Biochemist: The target is holo-[acyl-carrier-protein] synthase from Chlamydia pneumoniae: MEIIHIGTDIIEISRIREAIATHGNRLLNRIFTEAEQKYCLEKTDPIPSFAGRFAGKEAVAKALGTGIGSVVAWKDIEVFKVSHGPEVLLPSHVYAKIGISKVILSISHCKEYATATAIALA

The starting minibinder is: MIKKSKYKKLAKEFLKKYPKSEYGDPNYYVSEDDLDNLPGLTETDDDTITIEDVYTNFYVVFVLRGWEKEKIEEFLKEKLQ

Here is the predicted structure of the unmutated complex.
Amino acid sequence: MEIIHIGTDIIEISRIREAIATHGNRLLNRIFTEAEQKYCLEKTDPIPSFAGRFAGKEAVAKALGTGIGSVVAWKDIEVFKVSHGPEVLLPSHVYAKIGISKVILSISHCKEYATATAIALA
Amino acid sequence: MIKKSKYKKLAKEFLKKYPKSEYGDPNYYVSEDDLDNLPGLTETDDDTITIEDVYTNFYVVFVLRGWEKEKIEEFLKEKLQ
Repeated sequence: MEIIHIGTDIIEISRIREAIATHGNRLLNRIFTEAEQKYCLEKTDPIPSFAGRFAGKEAVAKALGTGIGSVVAWKDIEVFKVSHGPEVLLPSHVYAKIGISKVILSISHCKEYATATAIALA
Repeated sequence: MIKKSKYKKLAKEFLKKYPKSEYGDPNYYVSEDDLDNLPGLTETDDDTITIEDVYTNFYVVFVLRGWEKEKIEEFLKEKLQ
């Protein structure tokens, strides 16, 4: 497989915490799938996990070269946890339209920031 | 409630007035196509959107990407009152 693009994003966890405190389920349902919400809300503090997934979606969109918009929406990018880390699910039409085979993702956070890096592979 | 077409117009006007976030745009740029597919447009068949959803969706599109929330609030207060 050949690397096509790389994308990265970083976000202040406090921005996500304030956003969810202010906008609640309206914001969650605009950005995150039901599966992502279920996973994050099982955590004692779900906010860092939500921040990581937000950064993950932004990083994926940058790696695709599209941004979030007409080709791929926030909820089209689903981040899920497997034993070795986060993985990405995209609709099949996105893979075909962009001409990619796989997207790989890494997410990290500290107390104040969450960051993610995505690589699109053909 | 406002028309979804007005919501789209407001997002385009906001970006024209404030073309850059404090941190830079985390997506390389926001295109006209990106603004045509804003959150809240396709989730229902209705042609309207609540004012509360407009505020939330601006927060998602702009504040989480580094625009100041005060600019969102000032802009929407001016345009929706």

Structural biologist: Every structure and outcome here comes from computation, with no laboratory measurement behind it.

Biochemist: Following Pro39Glu/Leu64Tyr, how does the binder compare with the starting design?

Structural biologist: It is predicted to bind far worse. Originally, Pro39 rests against the target's Arg30 and Trp74, and Leu64, in helix 4, against its Arg15, Ile16 and Phe54. The variant cannot be placed reliably, so its contacts are unknown. Tyrosine may be too bulky there, but either replacement could be responsible. The start remains the incumbent.

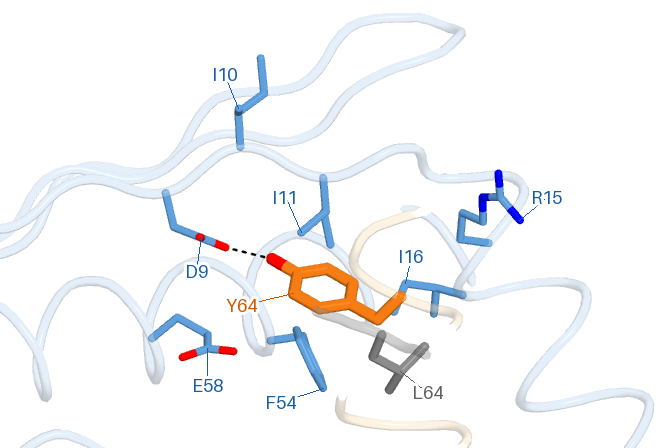
Leu64Tyr, with the old side chain gray, the new one orange and target residues, including Arg15, Ile16 and Phe54, blue. Dashes in these pictures mark polar contacts in a single prediction; the description keeps to bonds found in a majority of the models.

Biochemist: For Tyr23Gln/Asp33Thr, which way does binding move?

Structural biologist: Neither way appreciably, as modelled. Loop residue 23 gives up hydrogen bonds to the target's Glu12 and Arg15, while residue 33 in helix 2 keeps target Ser70 and adds Gly69. Those hydrogen bonds seem dispensable or compensated, and the incumbent stays.

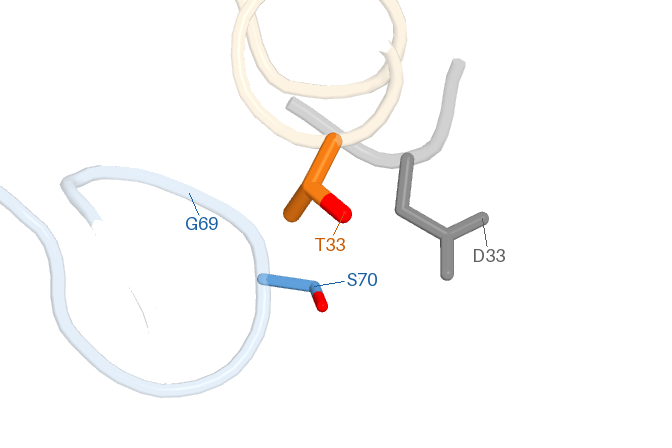
Asp33Thr beside target Gly69 and Ser70.

Biochemist: Would you anticipate weaker binding from Asn37His/Glu43Gln?

Structural biologist: No, comparable binding is expected. Histidine lies against target Ser70 as asparagine does, and residue 43 in helix 3 has no lasting target contact in either form. Neither replacement is kept.

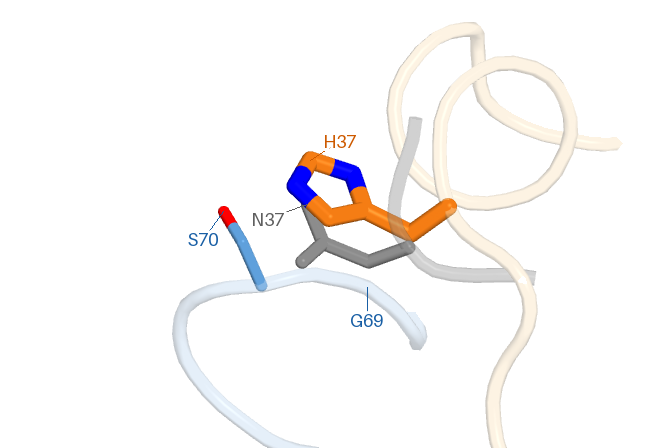
Asn37His near target Gly69 and Ser70.

Biochemist: How would you rate Tyr59Ser/Arg65His?

Structural biologist: Most likely neutral, by prediction, so the incumbent stands. In helix 4, Ser59 loses tyrosine's contact with target Ala19 but hydrogen-bonds to target His23. His65 trades a salt bridge with target Glu58 for a hydrogen bond and leaves target Trp74. The new polar contacts may offset the losses.

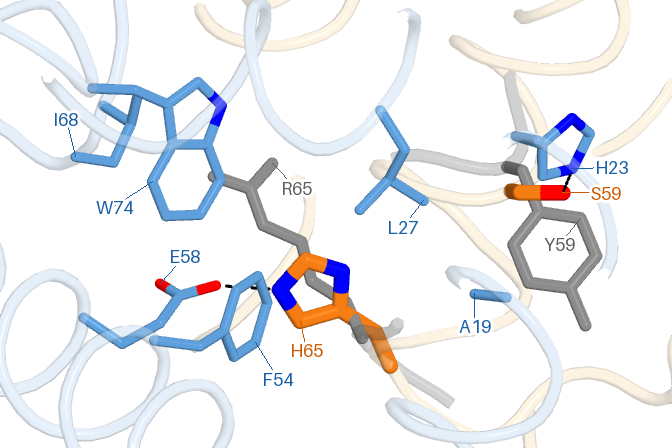
Tyr59Ser/Arg65His among target residues including Ala19, His23, Glu58 and Trp74.

Biochemist: After Val63Tyr, how does binding compare with the incumbent's?

Structural biologist: It is predicted to be far better. Val63, in helix 4, offers only a backbone hydrogen bond to target Arg15. Tyrosine keeps that, lies against the target's Arg15, Glu18 and Ala19, and hydrogen-bonds to Glu18. Its long, polar-tipped ring apparently reaches a partly charged surface that valine cannot. This variant becomes the incumbent.

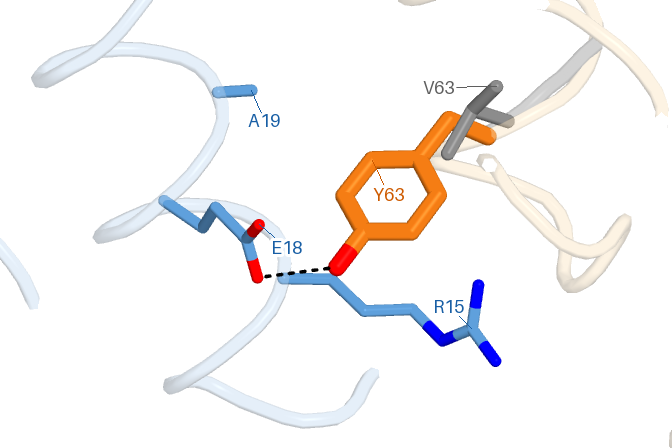
Val63Tyr with target Arg15, Glu18 and Ala19.

Biochemist: In which direction, if any, does Asp34Trp/Pro39Glu shift binding?

Structural biologist: No real shift is predicted, and neither is retained. Residue 34 exchanges packing against target Ile68 for a hydrogen bond between their backbones, and residue 39 moves from target Arg30 to Ala73. Since Pro39Glu is tolerated here, Leu64Tyr looks the likelier cause of the first round's loss, although the backgrounds differ.

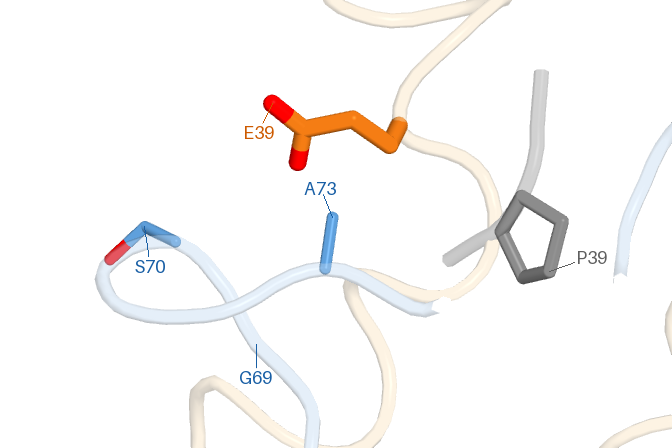
Pro39Glu near target Gly69, Ser70 and Ala73, with the old binder laid onto the new pose.

Biochemist: Should I expect Glu22Lys/Val60Trp to bind less well than the incumbent?

Structural biologist: Yes, far weaker binding is predicted, and the pair is dropped. Loop residue 22, previously without a steady partner, forms a salt bridge with target Glu12 but nears the positive target Arg15. Val60 in helix 4 fits against the target's hydrophobic Leu27, Ile31 and Trp74; tryptophan touches these and Arg30 too. Crowding, charge repulsion or both may outweigh the added contacts.

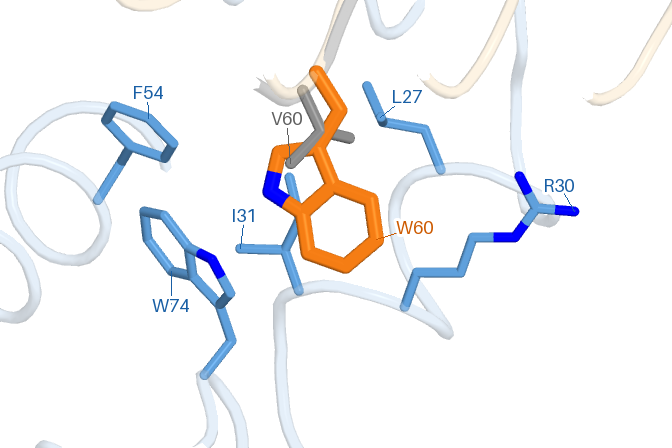
Val60Trp among target Leu27, Arg30, Ile31, Phe54 and Trp74.

Biochemist: What is your rating of Glu22Asp/Leu64Pro?

Structural biologist: Very harmful to predicted binding, so the incumbent holds. Glu22 has no stable contact to lose, whereas Leu64 nestles among the target's Arg15, Ile16, Ala19 and Phe54. No dependable arrangement emerges for the variant. Proline cannot donate a backbone hydrogen bond and plausibly disrupts helix 4, though its effect is not isolated.

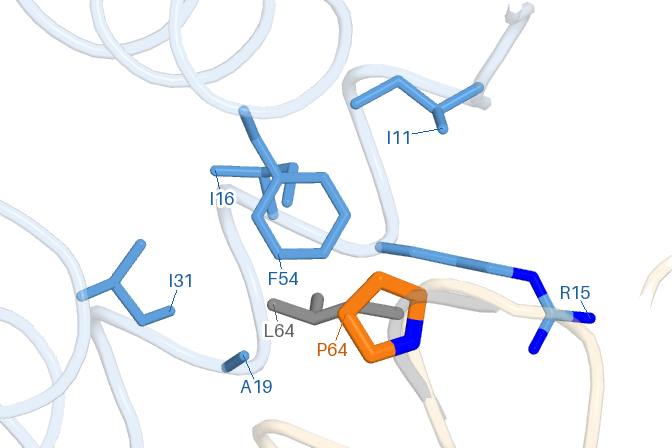
Leu64Pro with target residues including Arg15, Ile16, Ala19 and Phe54.

Biochemist: With Asn27Tyr/Asp33Thr, how does the binder compare?

Structural biologist: It binds comparably in the predictions, and the incumbent continues. Loop residue Asn27 only grazes target Lys62, and tyrosine finds no regular partner. Thr33 loses aspartate's hydrogen bonds to target Ser70, but the binder's Asn37 gains one to that serine, perhaps compensating.

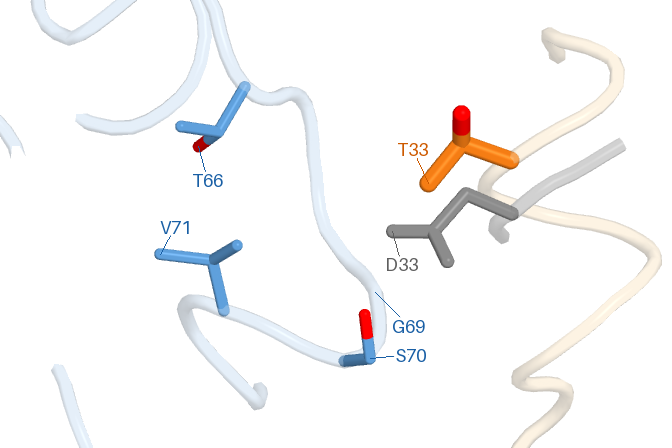
Asp33Thr near target Thr66, Gly69, Ser70 and Val71.

Biochemist: Which way does binding go with Asp34Glu/Asn57Asp?

Structural biologist: Upward: predicted binding improves, and both replacements join the incumbent. Glu34 lies against target Ile68 just as aspartate does. In helix 4, Asp57 turns a hydrogen bond with target Arg30 into a salt bridge. That charge pairing is a plausible reason, but the round does not separate the two replacements.

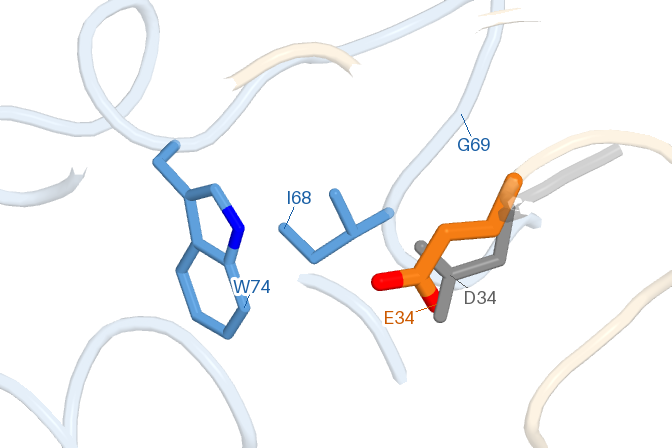
Asp34Glu beside target Ile68, Gly69 and Trp74.

Biochemist: Would one anticipate a loss of binding with Tyr29Thr/Thr56Val?

Structural biologist: No, better binding is predicted, and both are carried forward. Loop residue 29 has no persistent target contact before or after. Val56 in helix 4 gives up threonine's hydrogen bond to target His23, still meets the target's His23, Arg26 and Leu27, and adds Arg30. A methyl in place of a hydroxyl may suit that leucine and the arginines' hydrocarbon stems, though Thr29 could contribute indirectly.

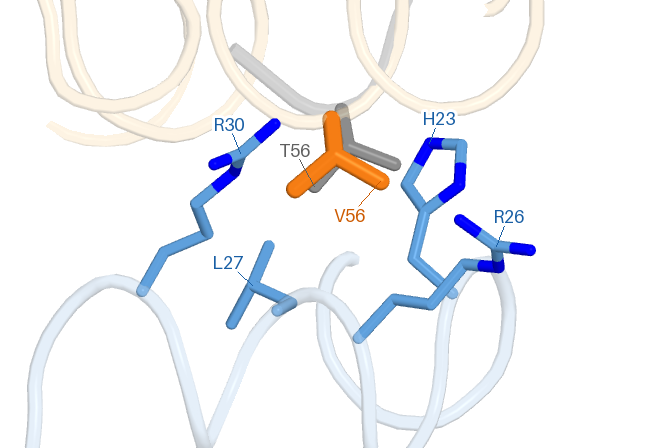
Thr56Val with target His23, Arg26, Leu27 and Arg30.

Biochemist: How does Val60Ile/Val61Glu rate as a modification?

Structural biologist: Probably neutral for computed binding, so it is not adopted. Ile60 keeps the target's Leu27, Ile31 and Trp74 and adds Arg30, while its previously unengaged neighbour, residue 61, now hydrogen-bonds to target Trp74. Position 60 seems to accept modest growth, even if tryptophan may be too much.

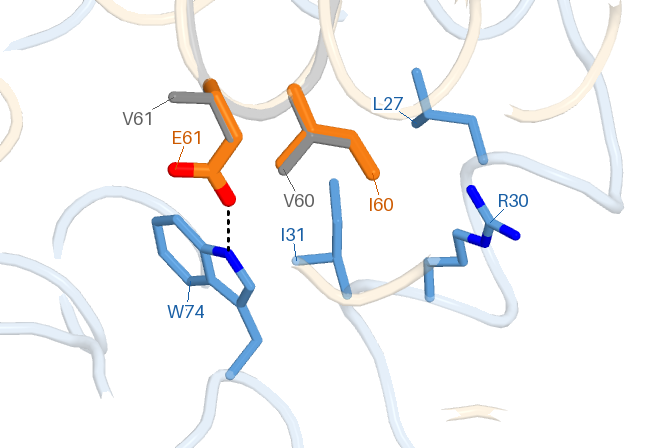
Val60Ile/Val61Glu beside target Leu27, Arg30, Ile31 and Trp74.

Biochemist: Following Glu34Val/Glu52Asn, where does the binder stand against the incumbent?

Structural biologist: It is predicted to bind worse and is set aside. Glu34 rests on target Ile68, whereas valine only brushes Ile68 and Gly69. In helix 4, the shorter Asn52 loses glutamate's contact with target Arg26. Reduced reach may matter at either site, although that Arg26 contact also disappears in earlier neutral rounds.

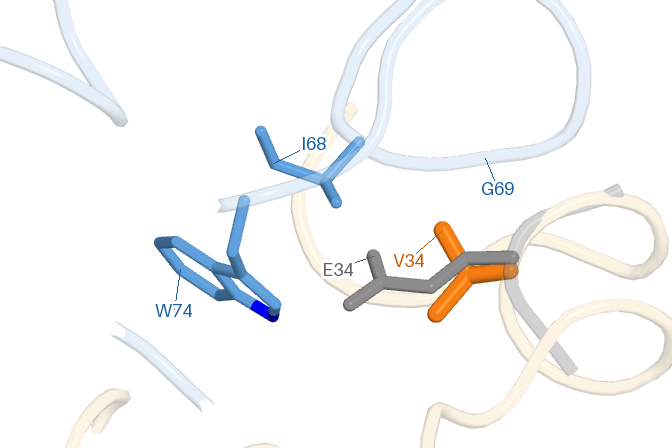
Glu34Val near target Ile68, Gly69 and Trp74.

Biochemist: Does Asp36Glu move binding in either direction?

Structural biologist: No directional change is predicted. Neither side chain at this helix 2 position holds a contact with the target, and the charge is unchanged. The incumbent stays.

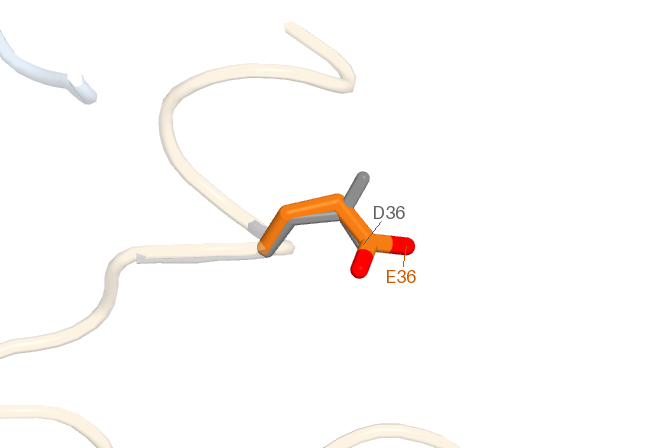
Asp36Glu, with no target residue close enough to draw.

Biochemist: Would you expect Glu52Trp/Leu64Val to bind less well?

Structural biologist: No, similar binding is expected, and neither is kept. Trp52 retains the contact with target Arg26 and hydrogen-bonds to target His23, so a negative charge seems optional there. Val64 loses target Arg15 but keeps Ile16 and Phe54, suggesting that a smaller aliphatic residue can serve, at least alongside Trp52.

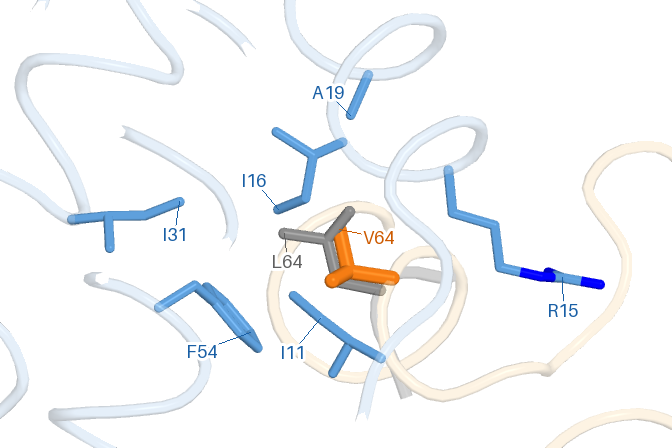
Leu64Val among target residues including Arg15, Ile16 and Phe54.

Biochemist: Which design is best overall?

Structural biologist: The one carrying Tyr29Thr/Asp34Glu/Thr56Val/Asn57Asp/Val63Tyr, which has a confidently modelled interface and is predicted to bind far better than the start: MIKKSKYKKLAKEFLKKYPKSEYGDPNYTVSEDELDNLPGLTETDDDTITIEDVYVDFYVVFYLRGWEKEKIEEFLKEKLQ

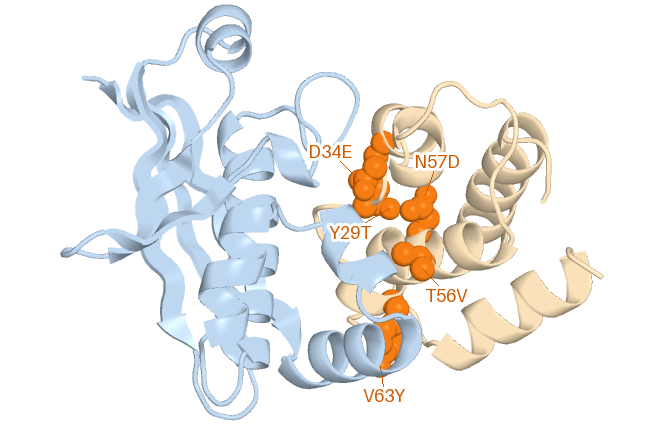
The whole final complex, with the target pale blue, the binder pale orange and side chains that differ from the start as orange spheres.

Biochemist: What does this target want from a binder?

Structural biologist: The predictions favor an interface carried by helix 4, with a nonpolar centre and charged edges. Modest aliphatic side chains at binder positions 56, 60 and 64 cover the target's Ile16, Leu27, Ile31, Phe54 and Trp74. Tyrosine at 63, lying along target Arg15 and Glu18, gives the only gain traceable to a single replacement; the support for Val56 and Asp57 comes from pairs.

Around that centre, the binder's Glu43, Asp53 and Asp57 pair with target Arg30, and Asp53 also with target Arg26. Its Arg65, Glu68 and Lys69 meet the target's Glu58, Arg15 and Glu18, respectively. Binder positions 33, 34 and 37 line the target loop from Ile68 to Ser70 and accept several replacements.

The predictions argue against tyrosine or proline at 64, tryptophan at 60 with lysine at 22, and valine at 34 with asparagine at 52, though each warning rests on paired replacements. They appear to favor side chains that fit their site over those that simply touch more of the target.